# Stepwise substitutions in a nanobody against acylphosphatase

The starting design was a 118-residue nanobody modelled against acylphosphatase. Structures and binding outcomes here are all predictions, with no experimental measurements behind them.

Target sequence: MLLIINRLTYQQKTSTMKRLHIYVSGIVQGVFFRQSTLTKAKEFGIYGWVKNLRDGGVEIVCEGDEESLKKMAIWCKKGPDGAFVSGIDVQWEDFKNEFKKFQINY

Starting nanobody: QVQLVQSGGGLVQAGGSLRLSCAASVRIDSDFIMGWYRQAPGKQRELVADILGDDITAYADSGKGRFTISRDNAKNTVYLQMNRLKPEDTAVYYCHAKIFGGGDISAWGQGTQVTVSS

Predicted starting complex, target first:
Amino acid sequence: MLLIINRLTYQQKTSTMKRLHIYVSGIVQGVFFRQSTLTKAKEFGIYGWVKNLRDGGVEIVCEGDEESLKKMAIWCKKGPDGAFVSGIDVQWEDFKNEFKKFQINY
Amino acid sequence: QVQLVQSGGGLVQAGGSLRLSCAASVRIDSDFIMGWYRQAPGKQRELVADILGDDITAYADSGKGRFTISRDNAKNTVYLQMNRLKPEDTAVYYCHAKIFGGGDISAWGQGTQVTVSS
Repeated sequence: MLLIINRLTYQQKTSTMKRLHIYVSGIVQGVFFRQSTLTKAKEFGIYGWVKNLRDGGVEIVCEGDEESLKKMAIWCKKGPDGAFVSGIDVQWEDFKNEFKKFQINY
Repeated sequence: QVQLVQSGGGLVQAGGSLRLSCAASVRIDSDFIMGWYRQAPGKQRELVADILGDDITAYADSGKGRFTISRDNAKNTVYLQMNRLKPEDTAVYYCHAKIFGGGDISAWGQGTQVTVSS
């Protein structure tokens, strides 16, 4: 019996593309949080933006595959070494295909 | 092999509450991503809520503000508290566990029917 290999030559990744909306509170501004988030987004291969909020928090919106977005949320709970995260709010949203890069918004 | 045993479903009037439980056969720790999914007839299974790592909860829009996911590590159990239920919440609810970075081992619970009458 011979295995037919042609059915395994190419598997397009199922696009479970998702959108994650994250709010981070604590001592999170002025500690390179936004730059570290950009670095992590490039590492995880996800797109979107991060910005500082007037209340002292940080807001992130990102799109990508579900597993990569989960990694981002887990990282945001800890943040960079100079940060102290006191709270995190994470929300799954419908994928909009809104972004072509990850950027810092001001 | 992780086995997940669910309980807590049933029939409830709109506006009512139910609490779903999902007990694991092995210790659940921070390496597990635990979540609740649901599937209505003729629809794809959709995420409702996750616990990521130790204590990060994430919710889909459909149940945000009404549903609460929680974990009791002493009982190896994850819960979904569902309040202000609506007929559109009618579905089979599934618990899911995944060990991230450990070879992508995952398990599904057996499913529990939630039926919300108008």

Numbering runs sequentially along each chain, without an antibody numbering scheme. The nanobody sat across a target helix and a neighbouring strand. On the helix, its Ile33, Leu52, Ile56 and Phe100 covered a patch formed by target Lys70, Lys71, Ile74 and Lys77. Its Asp50, Asp55 and Lys98 made salt bridges with target Lys70, Lys77 and Glu67, respectively. Its Leu47, Ala58, Tyr59, Asp61 and Lys64 met the strand, from target Val90 to Trp92.

Each step changed one nanobody residue and was compared with the parent sequence, the best design up to that point.

## Phe100 to Leu

Predicted binding after Phe100 to Leu was stronger. In CDR3, phenylalanine had rested against target Lys71, whereas leucine touched both Lys71 and Glu67. A smaller, branched side chain may have fitted better between the carbon stems of these charged residues. This variant became the parent sequence.

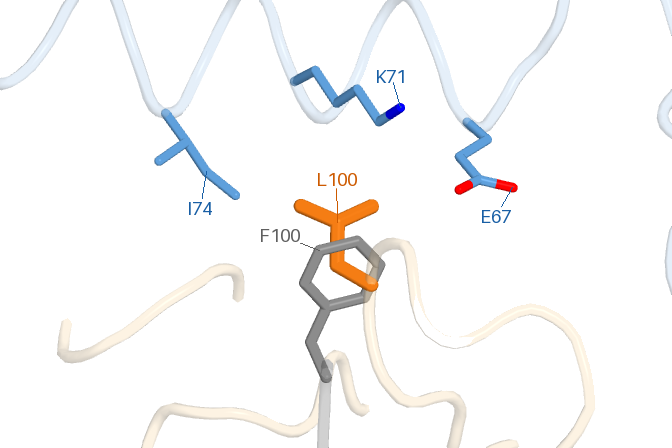
Phe100 to Leu beside target Glu67, Lys71 and Ile74, with the old side chain gray, the new one orange and target residues blue. Throughout, dashed lines are the polar contacts of just the one model drawn; the discussion ignores those that don't recur across predictions.

## Ile33 to Pro

With Ile33 changed to Pro, the nanobody was expected to bind far less strongly. This CDR1 isoleucine had leaned on target Lys70, and the variant had no reliable docked arrangement. Proline restricts the backbone and lacks an amide hydrogen, so it may have distorted the loop. Ile33 stayed.

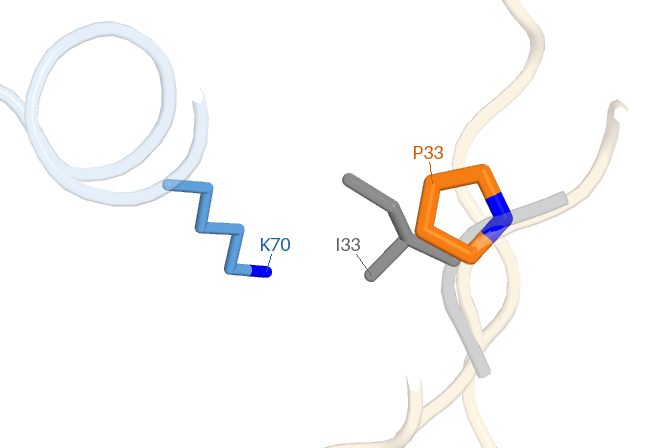
Ile33 to Pro, overlaid on the parent's pose, near target Lys70.

## Asp50 to Gly

Modelled binding by the Asp50 to Gly variant fell far behind that of the parent sequence. At the start of CDR2, aspartate had paired with target Lys70 despite lying near the like-charged Glu66. Glycine removed the side chain altogether, and the complex could no longer be placed with confidence. The substitution was dropped.

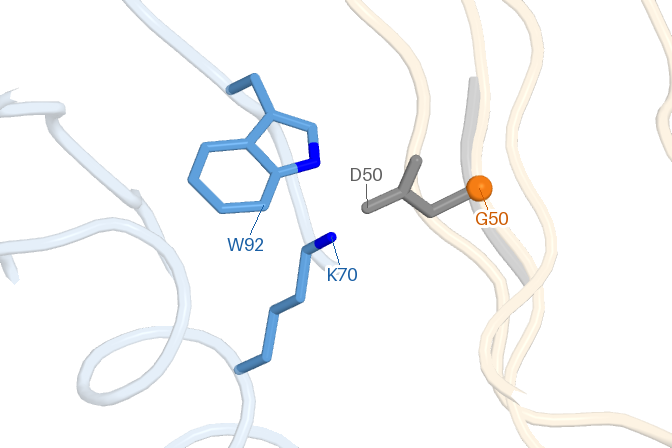
Asp50 to Gly, overlaid on the parent's pose, with target Lys70 and Trp92.

## Asp50 to Asn

Asp50 to Asn brought a large decline in predicted affinity. Asparagine has nearly the shape of aspartate but no charge, and it too left the pose uncertain. Together, the two variants suggested that the salt bridge to target Lys70 was worth more than any repulsion from Glu66 cost. Asp50 was retained.

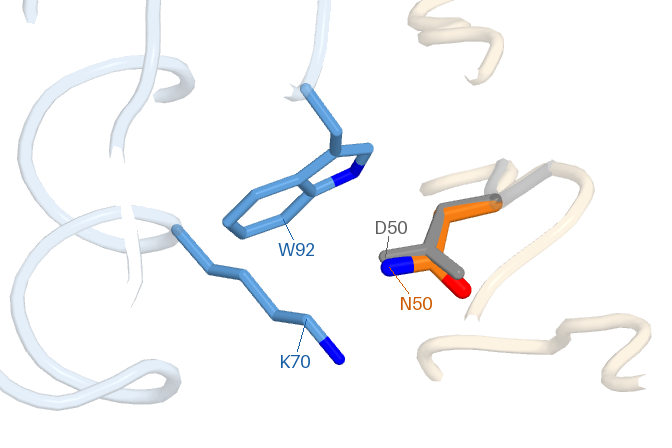
Asp50 to Asn, overlaid on the parent's pose, with target Lys70 and Trp92.

## Tyr59 to Met

Computed binding after Tyr59 to Met was about the same. Both residues at this CDR2 position formed a backbone-to-backbone hydrogen bond with target Trp92. Such a bond does not involve the side chain, which probably explained the tolerance. The parent sequence kept Tyr59.

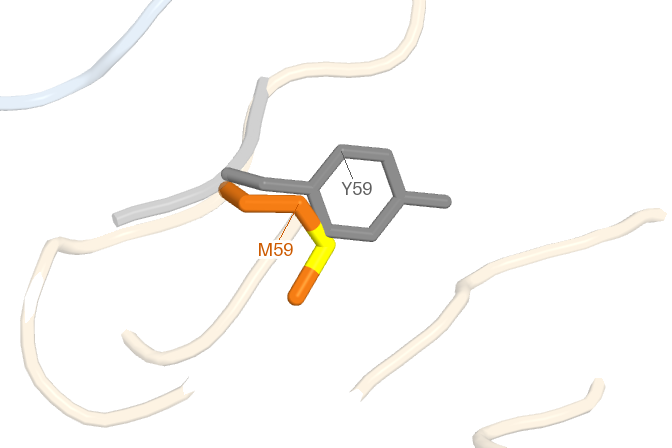
Tyr59 to Met, with no target residue near enough to draw.

## Leu52 to Tyr

Changing Leu52 to Tyr was predicted to make the nanobody bind less strongly. The CDR2 leucine had nestled against target Lys70 and Ile74, while tyrosine yielded no dependable pose. Its polar hydroxyl may have been hard to accommodate on this largely nonpolar patch. The substitution was not kept.

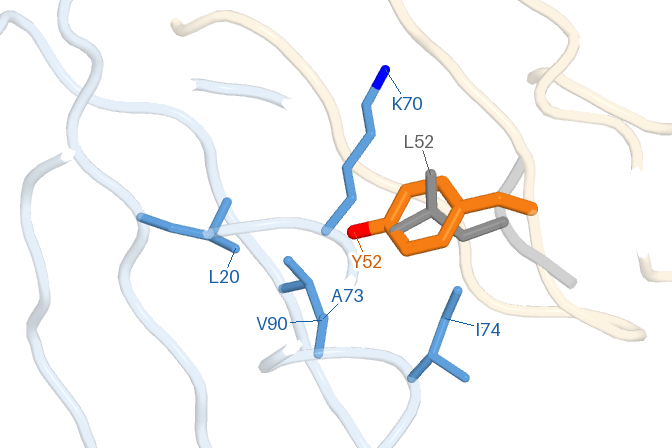
Leu52 to Tyr among target Leu20, Lys70, Ala73, Ile74 and Val90.

## Ser106 to Asn

Predicted binding by the Ser106 to Asn variant resembled that of the parent sequence. Neither small polar residue made a lasting contact with the target from this part of CDR3, so there was apparently little to gain or lose. Ser106 remained.

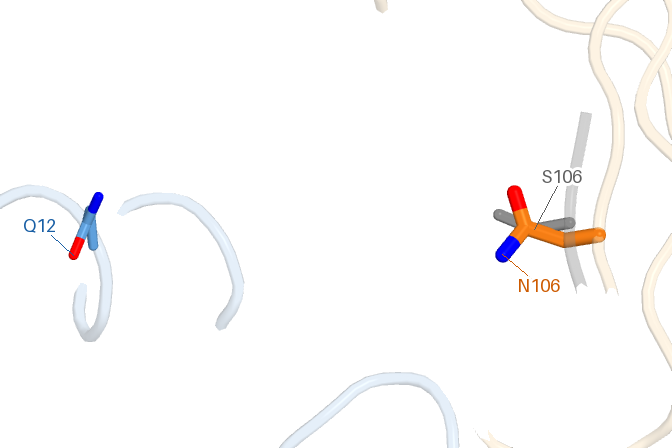
Ser106 to Asn, shown with target Gln12.

## Gly53 to Arg

Gly53 to Arg caused a steep drop in modelled affinity. This CDR2 glycine had no persistent target contact, and the variant's placement was uncertain, so the contacts offered no explanation. The loop may have needed a backbone shape that favors glycine, or lacked room for arginine. Gly53 stayed.

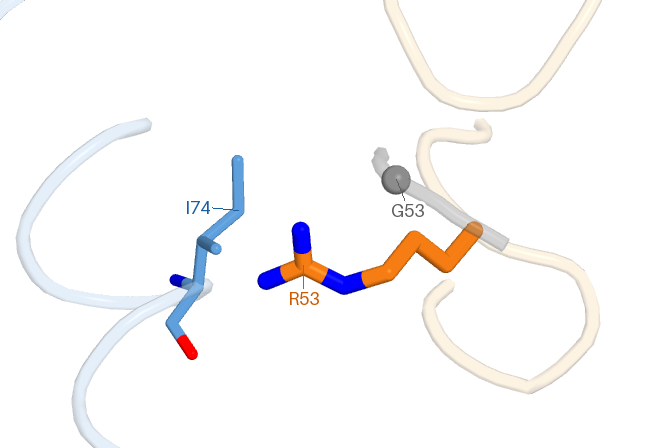
Gly53 to Arg, overlaid on the parent's pose, near target Ile74.

## Ala58 to Gly

Binding after Ala58 to Gly was computed to be much weaker. The alanine methyl in CDR2 had tucked against target Val90 and Trp92, and without it no clear pose emerged. Glycine may have both left a gap and loosened the backbone beside the target strand. Ala58 was retained.

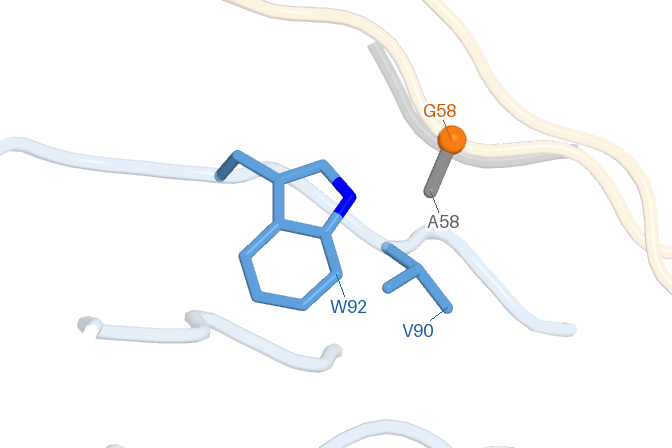
Ala58 to Gly, overlaid on the parent's pose, with target Val90 and Trp92.

## Asp55 to Gln

With Asp55 changed to Gln, the nanobody was expected to bind much less strongly. The CDR2 aspartate had formed a salt bridge with target Lys77, which neutral glutamine could not reproduce. The variant did not dock convincingly, possibly through loss of that attraction or a change in loop shape. It was set aside.

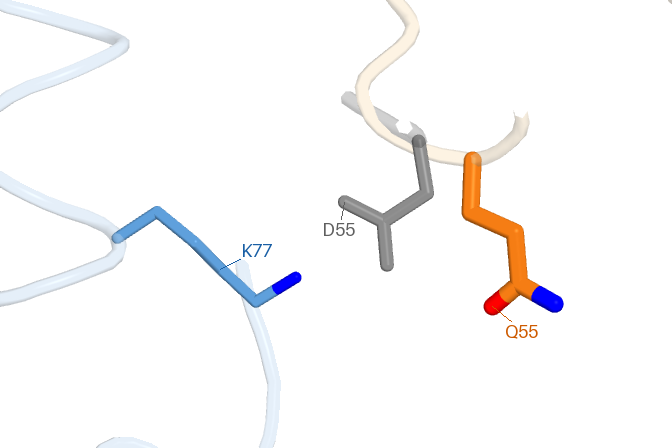
Asp55 to Gln, overlaid on the parent's pose, near target Lys77.

## Leu52 to Phe

Modelled binding by the Leu52 to Phe variant surpassed that of the parent sequence. The ring preserved leucine's contacts with target Lys70 and Ile74 and also reached Ala73, although a hydrogen bond from nanobody Tyr37 to target Glu66 was lost. Wider nonpolar coverage seemed to outweigh that loss, and tyrosine's earlier setback now pointed to its hydroxyl rather than its ring. Phe52 joined Leu100 in the parent sequence.

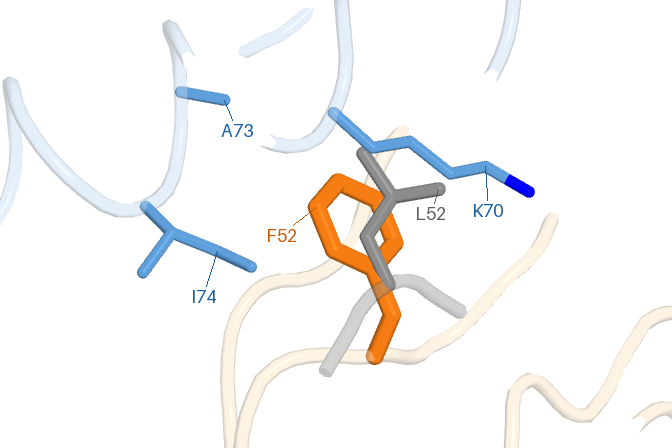
Leu52 to Phe beside target Lys70, Ala73 and Ile74.

## Ile33 to Val

Ile33 to Val improved the predicted affinity. Valine still touched target Lys70, and nanobody Leu100 now reached that lysine too. Trimming one carbon, without imposing proline's backbone constraint, may have let the neighbouring side chains settle more closely. Val33 was carried forward.

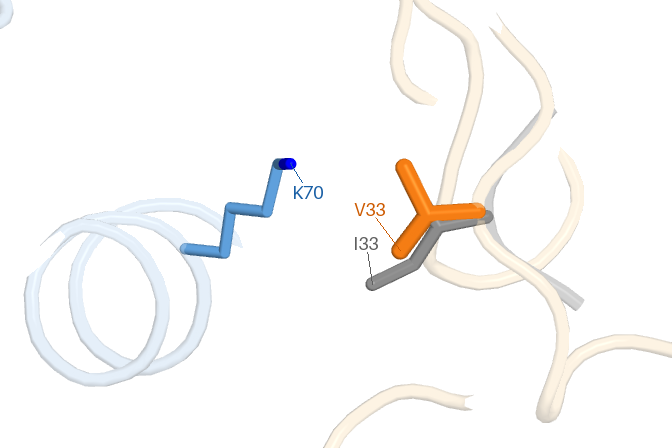
Ile33 to Val next to target Lys70.

## Thr57 to Lys

Computed binding after Thr57 to Lys was stronger. Both residues only grazed target Val90 from CDR2, so direct contacts did not account for the gain. The pose shifted, however, and nanobody Asp54 acquired a backbone hydrogen bond to target Lys77, suggesting an indirect benefit. Lys57 entered the parent sequence.

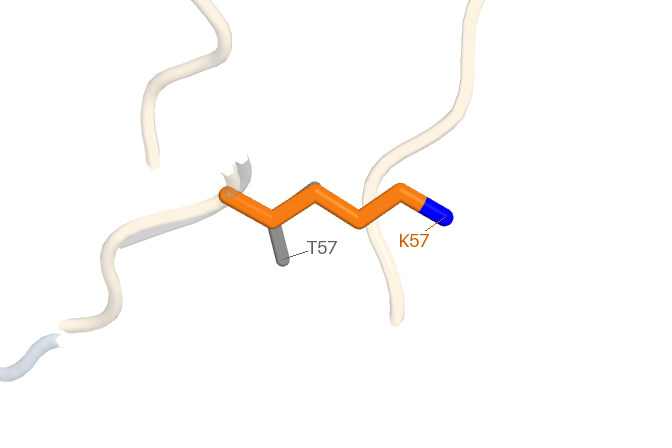
Thr57 to Lys, with no target residue within drawing range.

## Ile56 to Phe

Changing Ile56 to Phe was predicted to weaken binding greatly. By now this CDR2 isoleucine touched target Ala73, Ile74 and Lys77 on the helix and Val90 on the strand. Phenylalanine gave no trustworthy pose, perhaps because its flat, bulky ring did not match the space between them. Ile56 stayed.

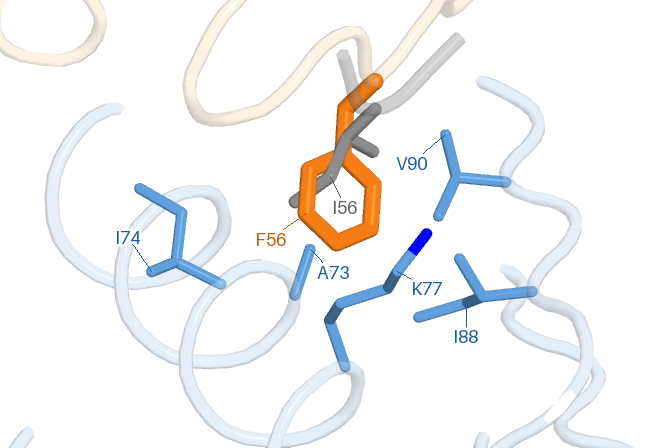
Ile56 to Phe among target Ala73, Ile74, Lys77, Ile88 and Val90.

## Phe52 to Arg

Predicted binding by the Phe52 to Arg variant trailed that of the parent sequence by a wide margin. Phenylalanine had covered target Lys70, Ala73 and Ile74, and with arginine the docking became uncertain. A positive charge on a nonpolar patch, next to a lysine, was probably unfavorable. Phe52 was kept.

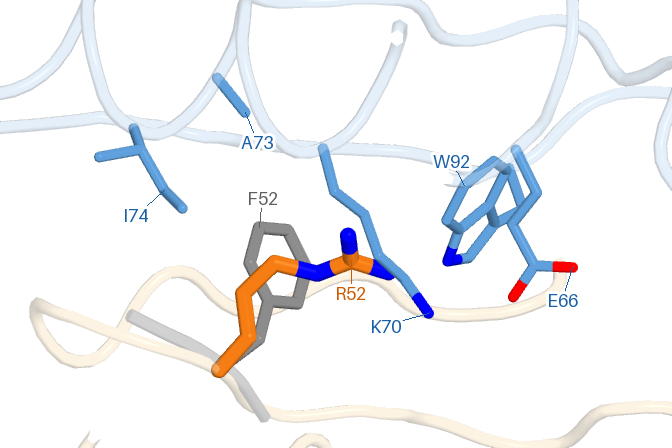
Phe52 to Arg, overlaid on the parent's pose, with target Glu66, Lys70, Ala73, Ile74 and Trp92.

## Ala58 to Leu

Ala58 to Leu led to a large decline in computed affinity. Leucine added target Leu20 and Gln91 to alanine's contacts with Val90 and Trp92, but the pose moved. Nanobody Gly53 gained a backbone hydrogen bond to target Lys77 and Asp55 regained its salt bridge there, while Asp54 lost its bond to that lysine. Nanobody Leu47 also lost its packing against target Trp92, and Asp50 its hydrogen bond to it.

The extra bulk seemed to lever the nanobody off the tryptophan. With glycine apparently too small and leucine too large, Ala58 remained.

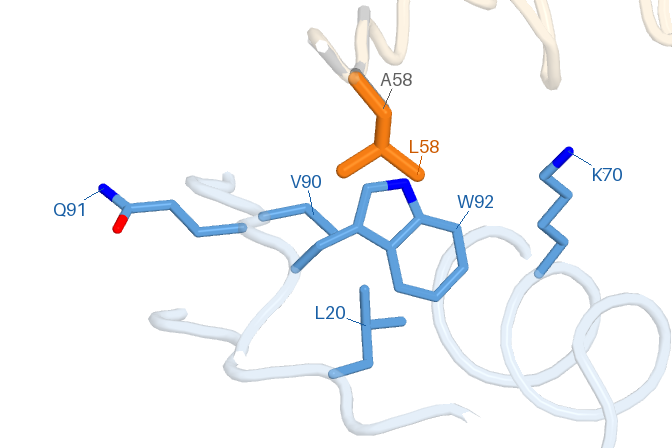
Ala58 to Leu, with the parent overlaid on the new pose, among target Leu20, Lys70, Val90, Gln91 and Trp92.

## Ile56 to Leu

Modelled binding after Ile56 to Leu was weaker. Leucine touched the same target residues, Ala73, Ile74, Lys77 and Val90, while the pose shifted and nanobody Asp61 picked up a hydrogen bond to target Gln91. These contacts did not explain the decline. Given the phenylalanine result, the site may have preferred isoleucine's particular branching, and Ile56 was retained.

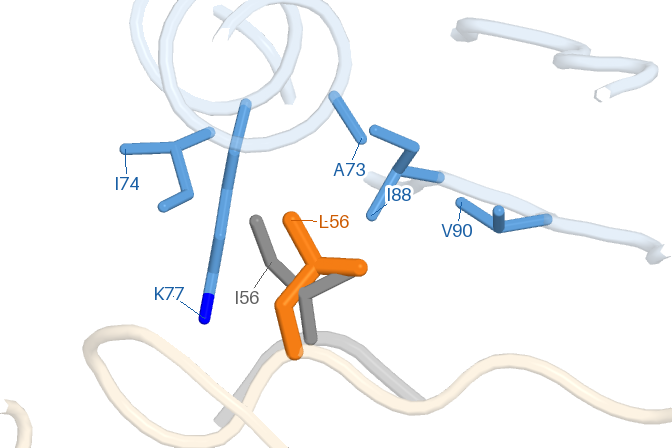
Ile56 to Leu among target Ala73, Ile74, Lys77, Ile88 and Val90.

## The final design

The best design combined Phe100 to Leu, Leu52 to Phe, Ile33 to Val and Thr57 to Lys. It was predicted to bind far more strongly than the starting nanobody, through a confidently modelled interface.

Final nanobody: QVQLVQSGGGLVQAGGSLRLSCAASVRIDSDFVMGWYRQAPGKQRELVADIFGDDIKAYADSGKGRFTISRDNAKNTVYLQMNRLKPEDTAVYYCHAKILGGGDISAWGQGTQVTVSS

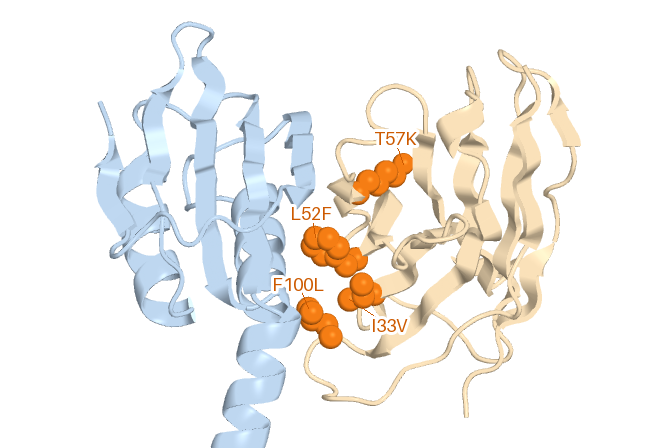
The whole final complex, with the target pale blue, the nanobody pale orange and the substituted side chains as orange spheres.

## What this target wants from a binder

On the helix, the predictions favored closely fitted nonpolar side chains: Val33 against target Lys70, Leu100 against target Glu67 and Lys70, Phe52 over target Lys70, Ala73 and Ile74, and Ile56 reaching across to target Val90. On the strand, they favored small Ala58 against target Val90 and Trp92. Nanobody Leu47 also lay against that tryptophan, and position 59 bonded to the strand through its backbone, accepting either tyrosine or methionine.

Charge appeared to matter at nanobody Asp50, opposite target Lys70. Asp55 was preferred to glutamine, although its salt bridge was absent from the final model, where the Asp54 backbone met target Lys77. Lys57 seemed to help indirectly, and the untested Lys98 paired with target Glu66.

The predictions argued against neutralizing Asp50 or Asp55, placing proline at 33 or arginine at 53, adding a hydroxyl or positive charge at 52, and changing the size or shape of Ile56 or Ala58.